Engineer: The target is protein TonB: MFIIHQMRYLSILFLFFSCVLFSASDQGSITVSGETIEVSVERIYSPAADYPRSALRRGTEGYVVIEFDVSPEGEVVDPYVVETDQPGYFERTVMRTIRRWAYEPYVYNGVPATVNDVTARFTFKLAEE

The starting minibinder is: VNRDGRKFIFAIVESGSLKDDENATLDVFLFYRDDDGRWRVRSERAESEEEIPAVMERLLDQV

A model of the two together, with the target as the first chain:
């Protein structure tokens, strides 16, 4: 039965894909001859932000949206907070952390480029068992 | 969470793109007091939300 044989091959292919490590990519843009092109950049080092002690003491949860550029070397440049629902709690830990992030350099036509307007959201939750 | 008179606090920090949440990272934190009464932290990255309970148990086993 061809159908059963085909399903066995698909199952084998899915097993091979299960070896892919979890990775994270973010969206940004490059400018080429005055035109903006949306591109994707891959995070290669993205340590977690610390949960602030003041937020822990008060049981405060929240989020921070941050925007930055990725340099041709893959470094975070000019990060700034776009939005937060809990002013004063999470911005500092996010800013400190995002400067430690690193991306795979984005290459356009053989030349590493700056990727603009990359955004990330940091969400801080307290877990109930 | 209290276990044997010890206080444990779990926190989750999710880091993702606004444009693509499917590639978000999940970091589970365990805050606990050490033998000297100082707050300490351990963390482990979870591969999915489904893995979080197992990550929590592994963190608890380390302290």
């Amino acid at each position: 039965m061809f159908i059963i044989h085909q399903m066995r091959y698909l199952s084998i292919l899915f097993l091979f894909f299960s070896c892919v490590l979890f990775s994270a990519s973010d969206q940004g843009s490059i400018t080429v001859s005055g035109e903006t092109i949306e591109v994707s950049v891959e995070r290669i080092y993205s340590p977690a932000a610390d949960y602030p002690r003041s937020a822990l003491r008060r049981g405060t949860e929240g989020y921070v949206v941050i925007e930055f550029d990725v340099s041709p070397e893959g470094e975070v440049v000019d990060p700034y907070v776009v939005e937060t629902d809990q002013p004063g709690y999470f911005e500092r830990t996010v800013m400190r952390t995002i400067r430690r992030w690193a991306y795979e350099p984005y290459v356009y036509n053989g030349v590493p480029a700056t990727v603009n307007d990359v955004t990330a959201r940091f969400t801080f939750k307290l877990a109930e068992e | 969470v209290n276990r044997d008179g010890r206080k444990f606090i779990f926190a989750i920090v999710e880091s993702g793109s606004l444009k693509d949440d499917e590639n978000a990272t999940l970091d589970v934190f365990l805050f606990y007091r050490d033998d000297d009464g100082r707050w300490r932290v351990r963390s482990e990255r979870a591969e999915s939300e489904e893995e979080i309970p197992a990550v929590m148990e592994r963190l608890l086993d380390q302290v």

Analyst: All structures and changes in binding here are computed, not measured.

Engineer: The binder's Val13, on strand 2, rests against target Phe124. Does V13Y hurt binding?

Analyst: Yes, predicted binding falls sharply. No reliable pose emerges, possibly because the tyrosine ring cannot fit where valine sits.

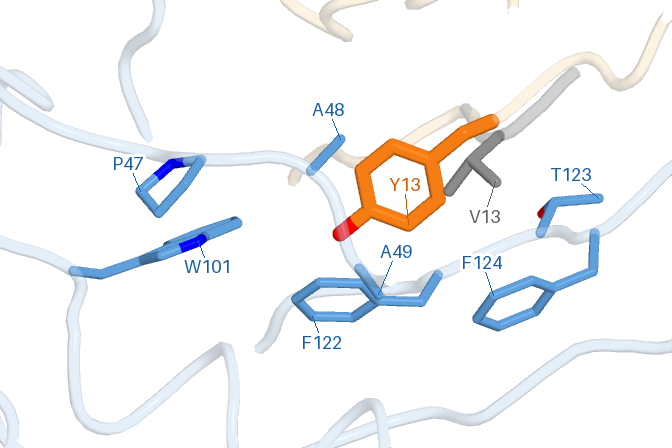
V13Y near target Phe124, with the old side chain gray, the new one orange and target residues blue. In every panel, a dashed line is a polar contact in that particular model; the discussion ignores those that don't recur across predictions.

Engineer: Binder Ala11 touches target Tyr51, and binder Arg45 hydrogen-bonds to the target's Ser46 backbone. What would you expect from A11I+R45A?

Analyst: Likely weaker binding. The pose shifts, with Ile11 meeting target Ala49 and Phe124 and Ala45 making no lasting contact. Either added bulk or the lost bond could be responsible.

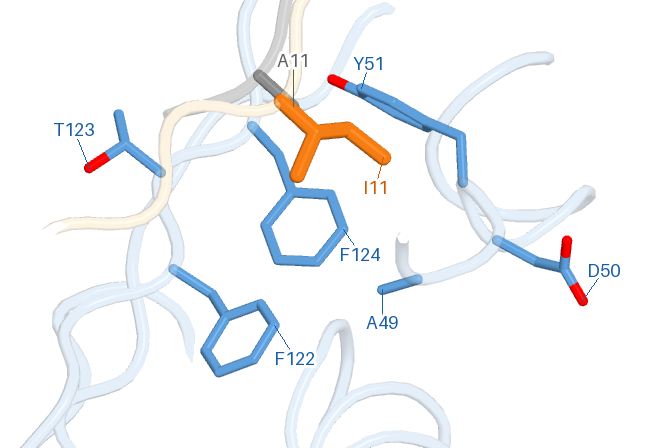
A11I near target Ala49, Tyr51 and Phe124, with the old binder laid onto the new pose.

Engineer: The binder's loop residue Ala24 has no stable target contact. Is A24R expected to increase affinity?

Analyst: Yes, an increase is expected, and this becomes the current lead. The contacts don't explain it: Arg24 sits near the target's similarly charged Arg121, and binder Ser15 loses its backbone hydrogen bond to target Arg43.

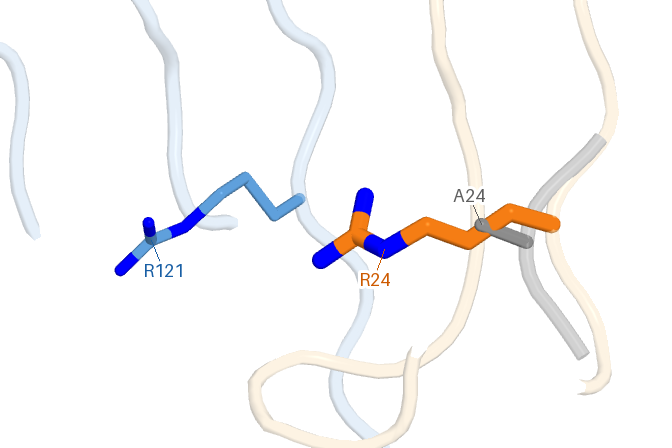
A24R beside target Arg121.

Engineer: Binder Glu14, on strand 2, pairs backbone to backbone with target Thr123. Does E14Q hurt?

Analyst: No, predicted binding is essentially unchanged. Glutamine keeps the pairing, which presumably needs no side-chain charge.

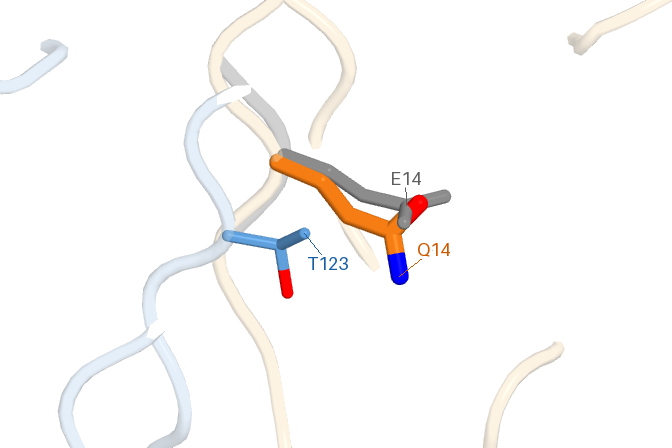
E14Q beside target Thr123.

Engineer: Binder Phe10 pairs with the backbone of target Ala127 and touches Glu129. What should F10Y do?

Analyst: Expect roughly unchanged binding. Tyr10 keeps the pairing and leans on Ala127, while binder Asn23 gains a hydrogen bond to the target's Ser25 backbone. The hydroxyl seems to add little, and the current lead stays.

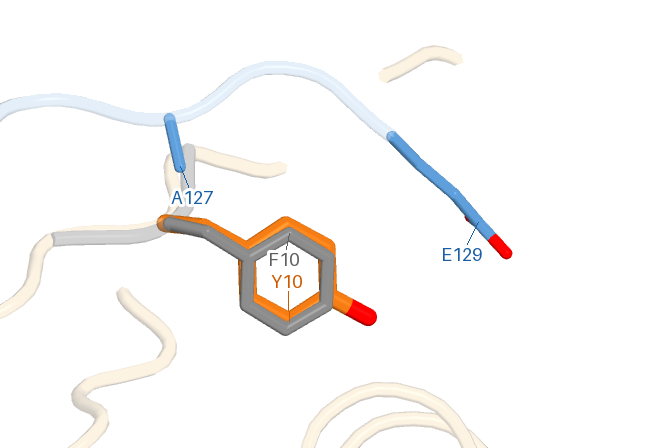
F10Y with target Ala127 and Glu129.

Engineer: Leu18, in a binder loop, contacts target Val65, Thr119 and Arg121. Is L18P expected to raise affinity?

Analyst: Yes, a gain is predicted, and L18P joins the current lead. Pro18 lies against target Thr119 and Ala120. Binder Glu14 gains a salt bridge to target Lys125, and binder Ser15 and Arg45 gain hydrogen bonds to target Arg43 and Ser46, respectively. Proline may stiffen the loop and settle the adjoining strand.

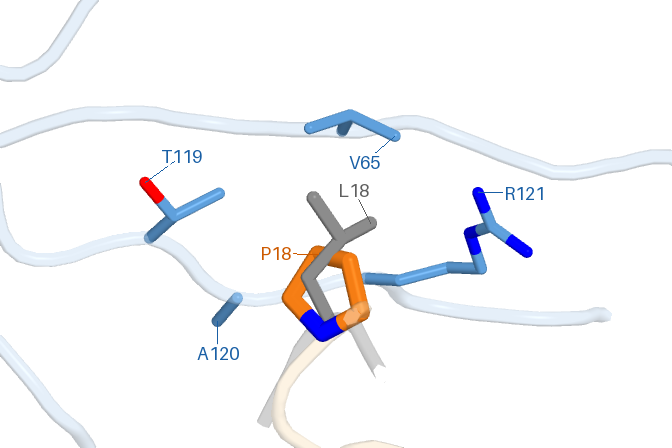
L18P with target Val65, Thr119, Ala120 and Arg121.

Engineer: Binder Glu14 now holds both target Thr123 and Lys125. Does E14P hurt?

Analyst: Yes, modelled binding is far weaker, with no dependable pose. Proline lacks the backbone amide hydrogen used in strand pairing, so it probably disrupts the shared sheet.

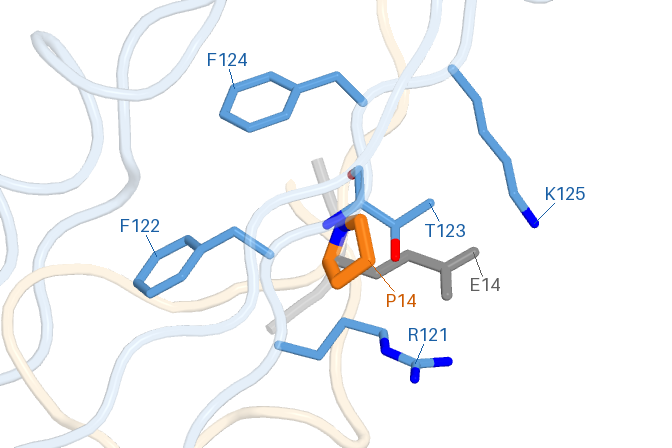
E14P laid onto the earlier pose, along target Arg121 to Lys125.

Engineer: What would you expect from E14Q now that binder Glu14 bridges to target Lys125?

Analyst: Probably weaker binding. The backbone pairing survives, but the salt bridge goes, as does binder Ser15's bond to target Arg43, although binder Phe29 gains contact with target Asp50. The charge seems to matter more in this background, so a once neutral mutation now costs something.

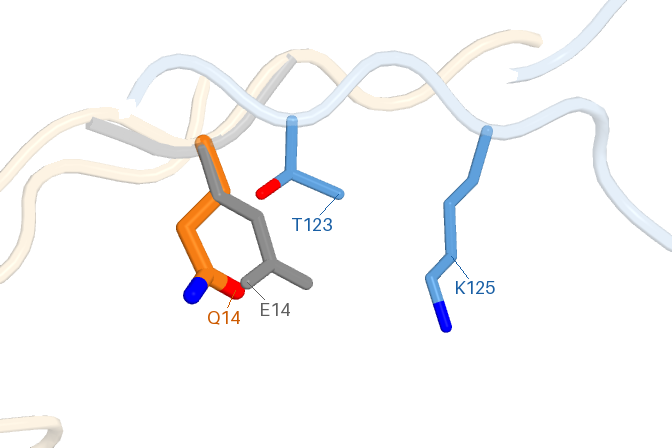
E14Q with target Thr123 and Lys125.

Engineer: The binder's loop residue Asn23 hydrogen-bonds to target Ser25, and its Asp27, on strand 3, touches target Ala48. Should N23Y+D27N increase affinity?

Analyst: No; a large decrease is expected. Tyr23 trades those bonds for contact with target Ala24, while Asn27 stays on Ala48. Binder Glu14 loses its salt bridge, and binder Ser15 and Arg45 lose bonds to target Arg43 and the Ser46 backbone. The disturbance looks widespread, and neither mutation can be singled out.

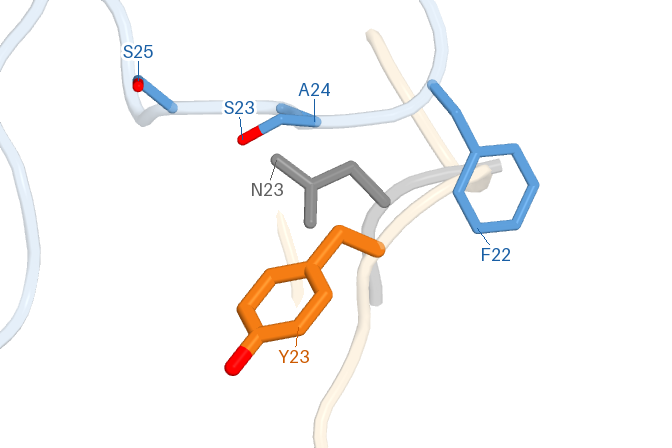
N23Y near target Ala24 and Ser25.

Engineer: Binder Arg3, on strand 1, has no lasting target contact, while Glu14 has its bridge to target Lys125. Does R3N+E14L hurt?

Analyst: Yes, predicted binding weakens. Asn3 is likewise unengaged. Leu14 keeps the backbone pairing and lies against target Thr123 and Lys125, but the bridge and binder Ser15's bond to target Arg43 disappear. Lost charge at 14 is a plausible cause, though the pair doesn't isolate it.

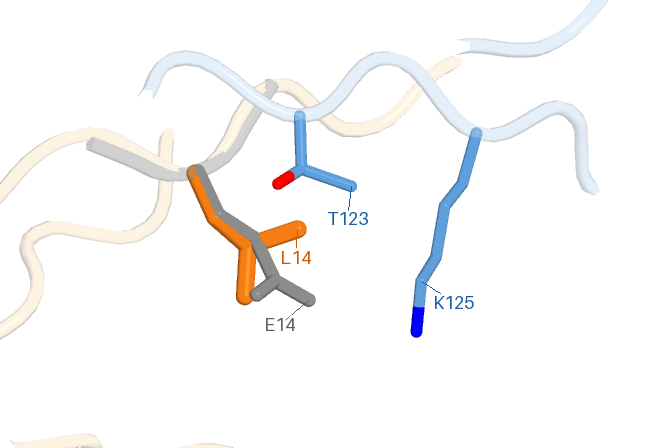
E14L with target Thr123 and Lys125.

Engineer: What would you expect from E14M alone, replacing that same bridging glutamate?

Analyst: Weaker binding, most likely. Methionine makes the same contacts as leucine, with the same losses. Nonpolar contact apparently cannot replace an acidic group near target Lys125.

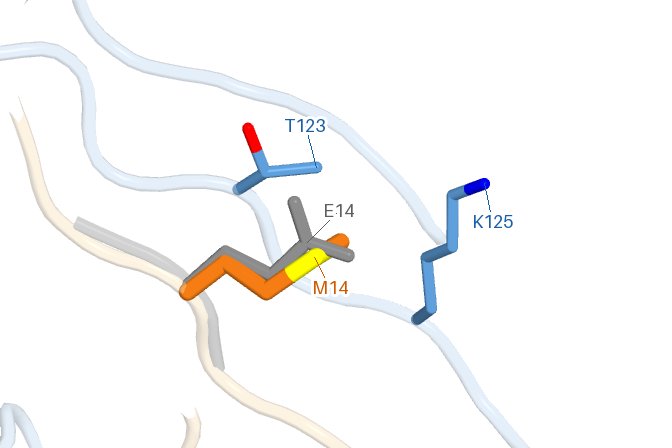
E14M with target Thr123 and Lys125.

Engineer: Binder Ser15, on strand 2, bonds to target Arg43 and nestles against Trp101 and Phe122. Is S15L expected to improve affinity?

Analyst: No; a steep drop is predicted. Leu15 still touches both rings but loses the hydrogen bond. It may simply be too large for this spot.

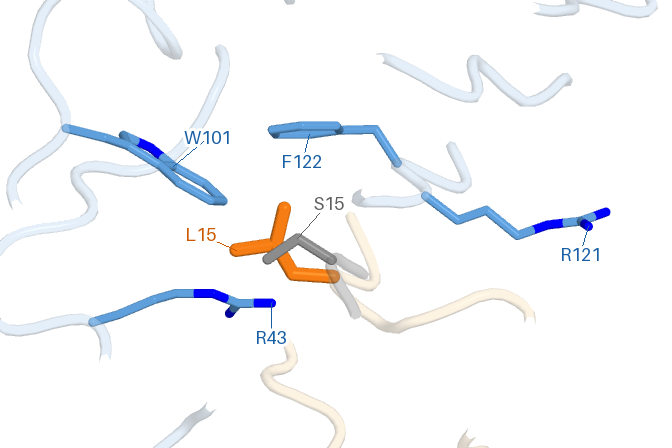
S15L with target Arg43, Trp101 and Phe122.

Engineer: E14D+S15A changes both the binder's bridge partner for target Lys125 and its hydrogen-bond partner for target Arg43. Does it hurt?

Analyst: No, it is predicted to help, and both mutations enter the current lead. Asp14 keeps the backbone pairing and swaps the bridge for another hydrogen bond to target Thr123. Ala15 still meets target Trp101 and Phe122 but drops the Arg43 bond. Binder Asn23 gains a backbone hydrogen bond to Arg43, and binder Arg24 bonds to the target's Arg121 backbone despite their like charges, while binder Arg45 loses a bond to target Ser46. Shorter side chains may fit more snugly, though the credit can't be divided. Neither the bridge nor the serine hydroxyl appears indispensable.

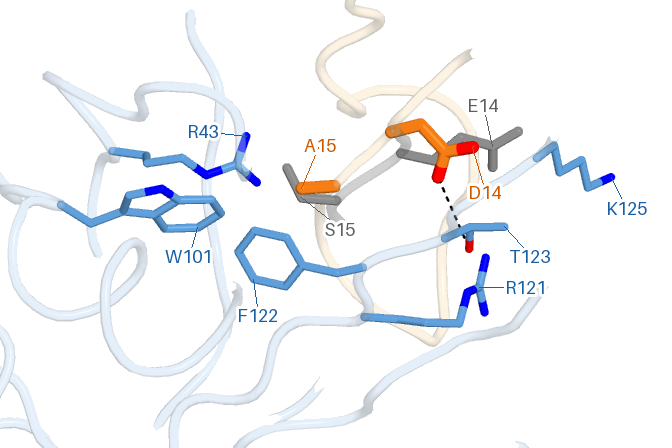
E14D+S15A with target Arg43, Trp101, Phe122, Thr123 and Lys125.

Engineer: Binder Val13 sits on target Phe124, and binder Asn23 now contacts target Ala24 and Arg43. What would V13Q+N23W do?

Analyst: Expect much weaker binding. Gln13 touches target Ala48 and Phe124 and bonds to the Ala49 backbone. Trp23 keeps asparagine's contacts and adds target Ser25, while binder Arg24 loses its bond to target Arg121. A longer, polar residue may suit the Phe124 surface poorly, but this pair alone can't show that.

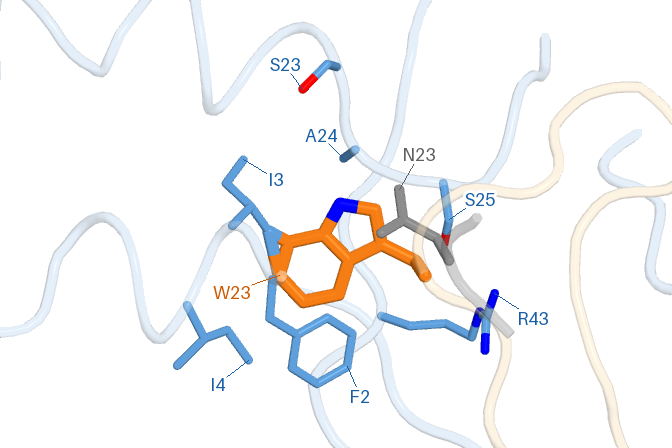
N23W near target Ala24, Ser25 and Arg43.

Engineer: Binder Thr25, on strand 3, only grazes target Arg43 and Ser46. Is T25L expected to increase affinity?

Analyst: No; no real change is expected, so it isn't kept. Leu25 reaches target Trp101, but binder Asp14 loses its extra bond to target Thr123 and binder Asn23 leaves target Ala24. The effects may cancel.

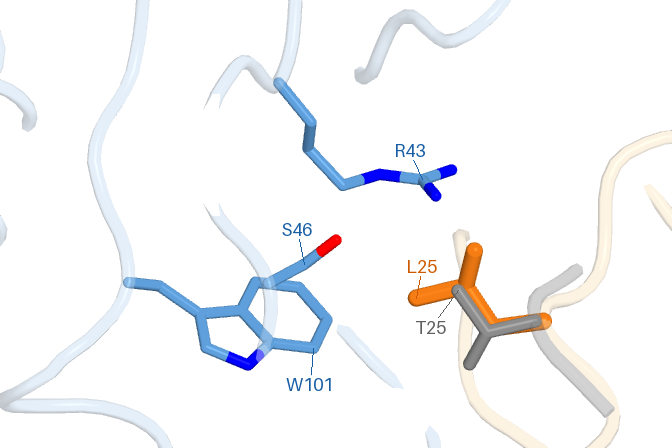
T25L with target Arg43, Ser46 and Trp101.

Engineer: Does N23W alone hurt, given binder Asn23's contacts with target Ala24 and Arg43?

Analyst: No, predicted binding is about the same, and the current lead stands. Trp23 keeps the backbone bond and touches target Ser23 and Ala24, while binder Phe10 and Ile12 settle against target Ala127. This points to V13Q as the likely problem in the earlier pair.

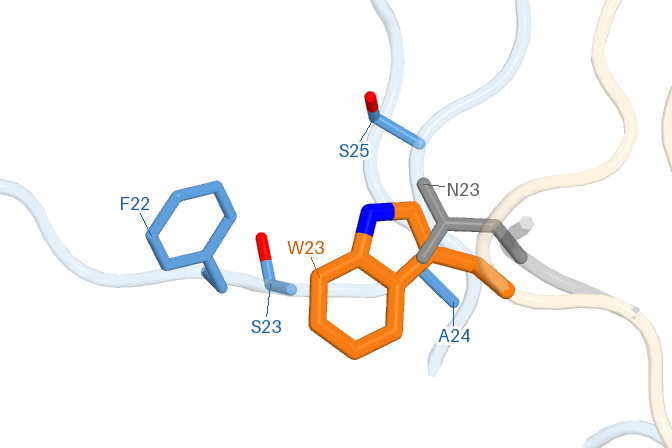
N23W near target Ser23 and Ala24.

Engineer: Binder Val1 makes a backbone hydrogen bond to target Glu128, and binder Asn23 has those same contacts. What would you expect from V1K+N23E?

Analyst: Probably weaker binding. Lys1 holds no steady contact. Glu23 keeps target Arg43 and exchanges target Ala24 for a bond to the Ser25 backbone, and binder Phe10 gains contact with target Ala127 and Glu129. Losing the terminal bond may matter, but either mutation could contribute.

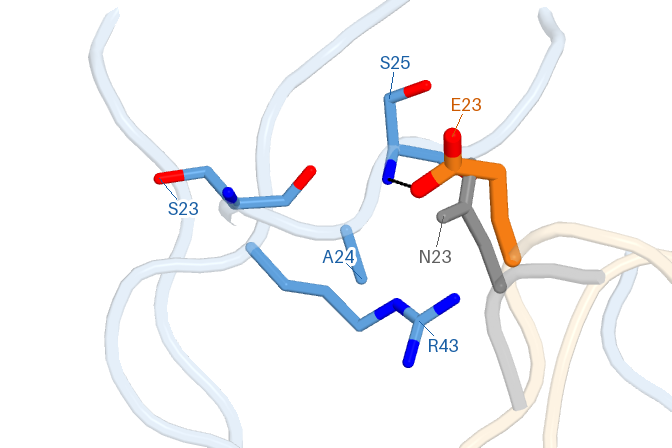
N23E with target Ala24, Ser25 and Arg43.

Engineer: Binder Phe10 pairs with target Ala127, and binder Ala11 faces target Tyr51. Should F10Y+A11R increase affinity?

Analyst: No; a large decrease is expected, and no trustworthy pose emerges. F10Y was neutral in an earlier lead, so suspicion falls on the long, charged arginine in alanine's small space.

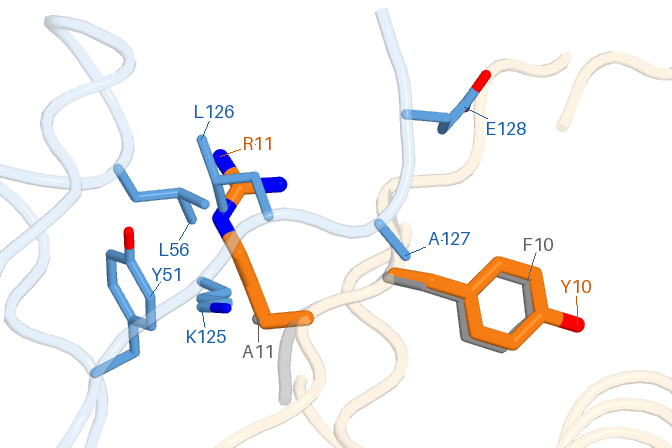
F10Y+A11R laid onto the earlier pose, near target Tyr51, Leu56 and Ala127.

Engineer: Which design comes out best overall?

Analyst: The one carrying E14D+S15A+L18P+A24R, which has a confidently modelled interface and is predicted to bind far better than the start: VNRDGRKFIFAIVDAGSPKDDENRTLDVFLFYRDDDGRWRVRSERAESEEEIPAVMERLLDQV

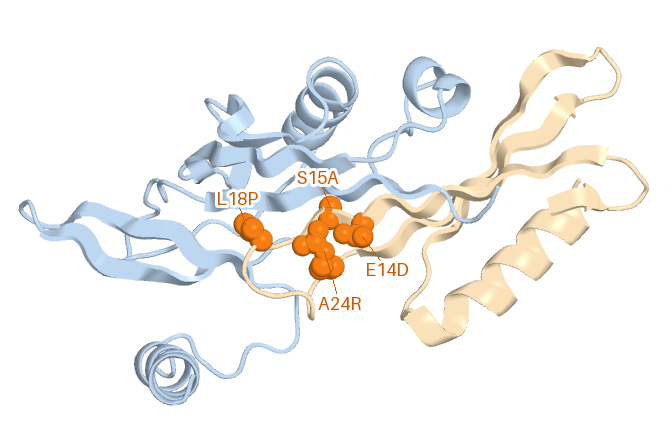
The final complex, with the target pale blue, the binder pale orange and side chains that differ from the start as orange spheres.

Engineer: What does this target want from a binder?

Analyst: The predictions favor a binder strand whose positions 10, 12, 14 and 16 pair with the backbone of target Ala127, Lys125, Thr123 and Arg121. Between them, they favor compact nonpolar side chains: Ala11 against target Tyr51, Val13 against target Phe124, and Ala15 against target Trp101 and Phe122. Alongside, binder Asp27 and Phe29 cover target Ala48, and binder Phe31 covers target Tyr51 and Leu56.

In the binder's loop, they favor proline at 18 and arginine at 24, and with those present, an acidic residue at strand position 14. Tryptophan at 23 or leucine at 25 is tolerated without predicted benefit. They argue against proline within the pairing strand and against bulkier side chains at 13, 15 and probably 11.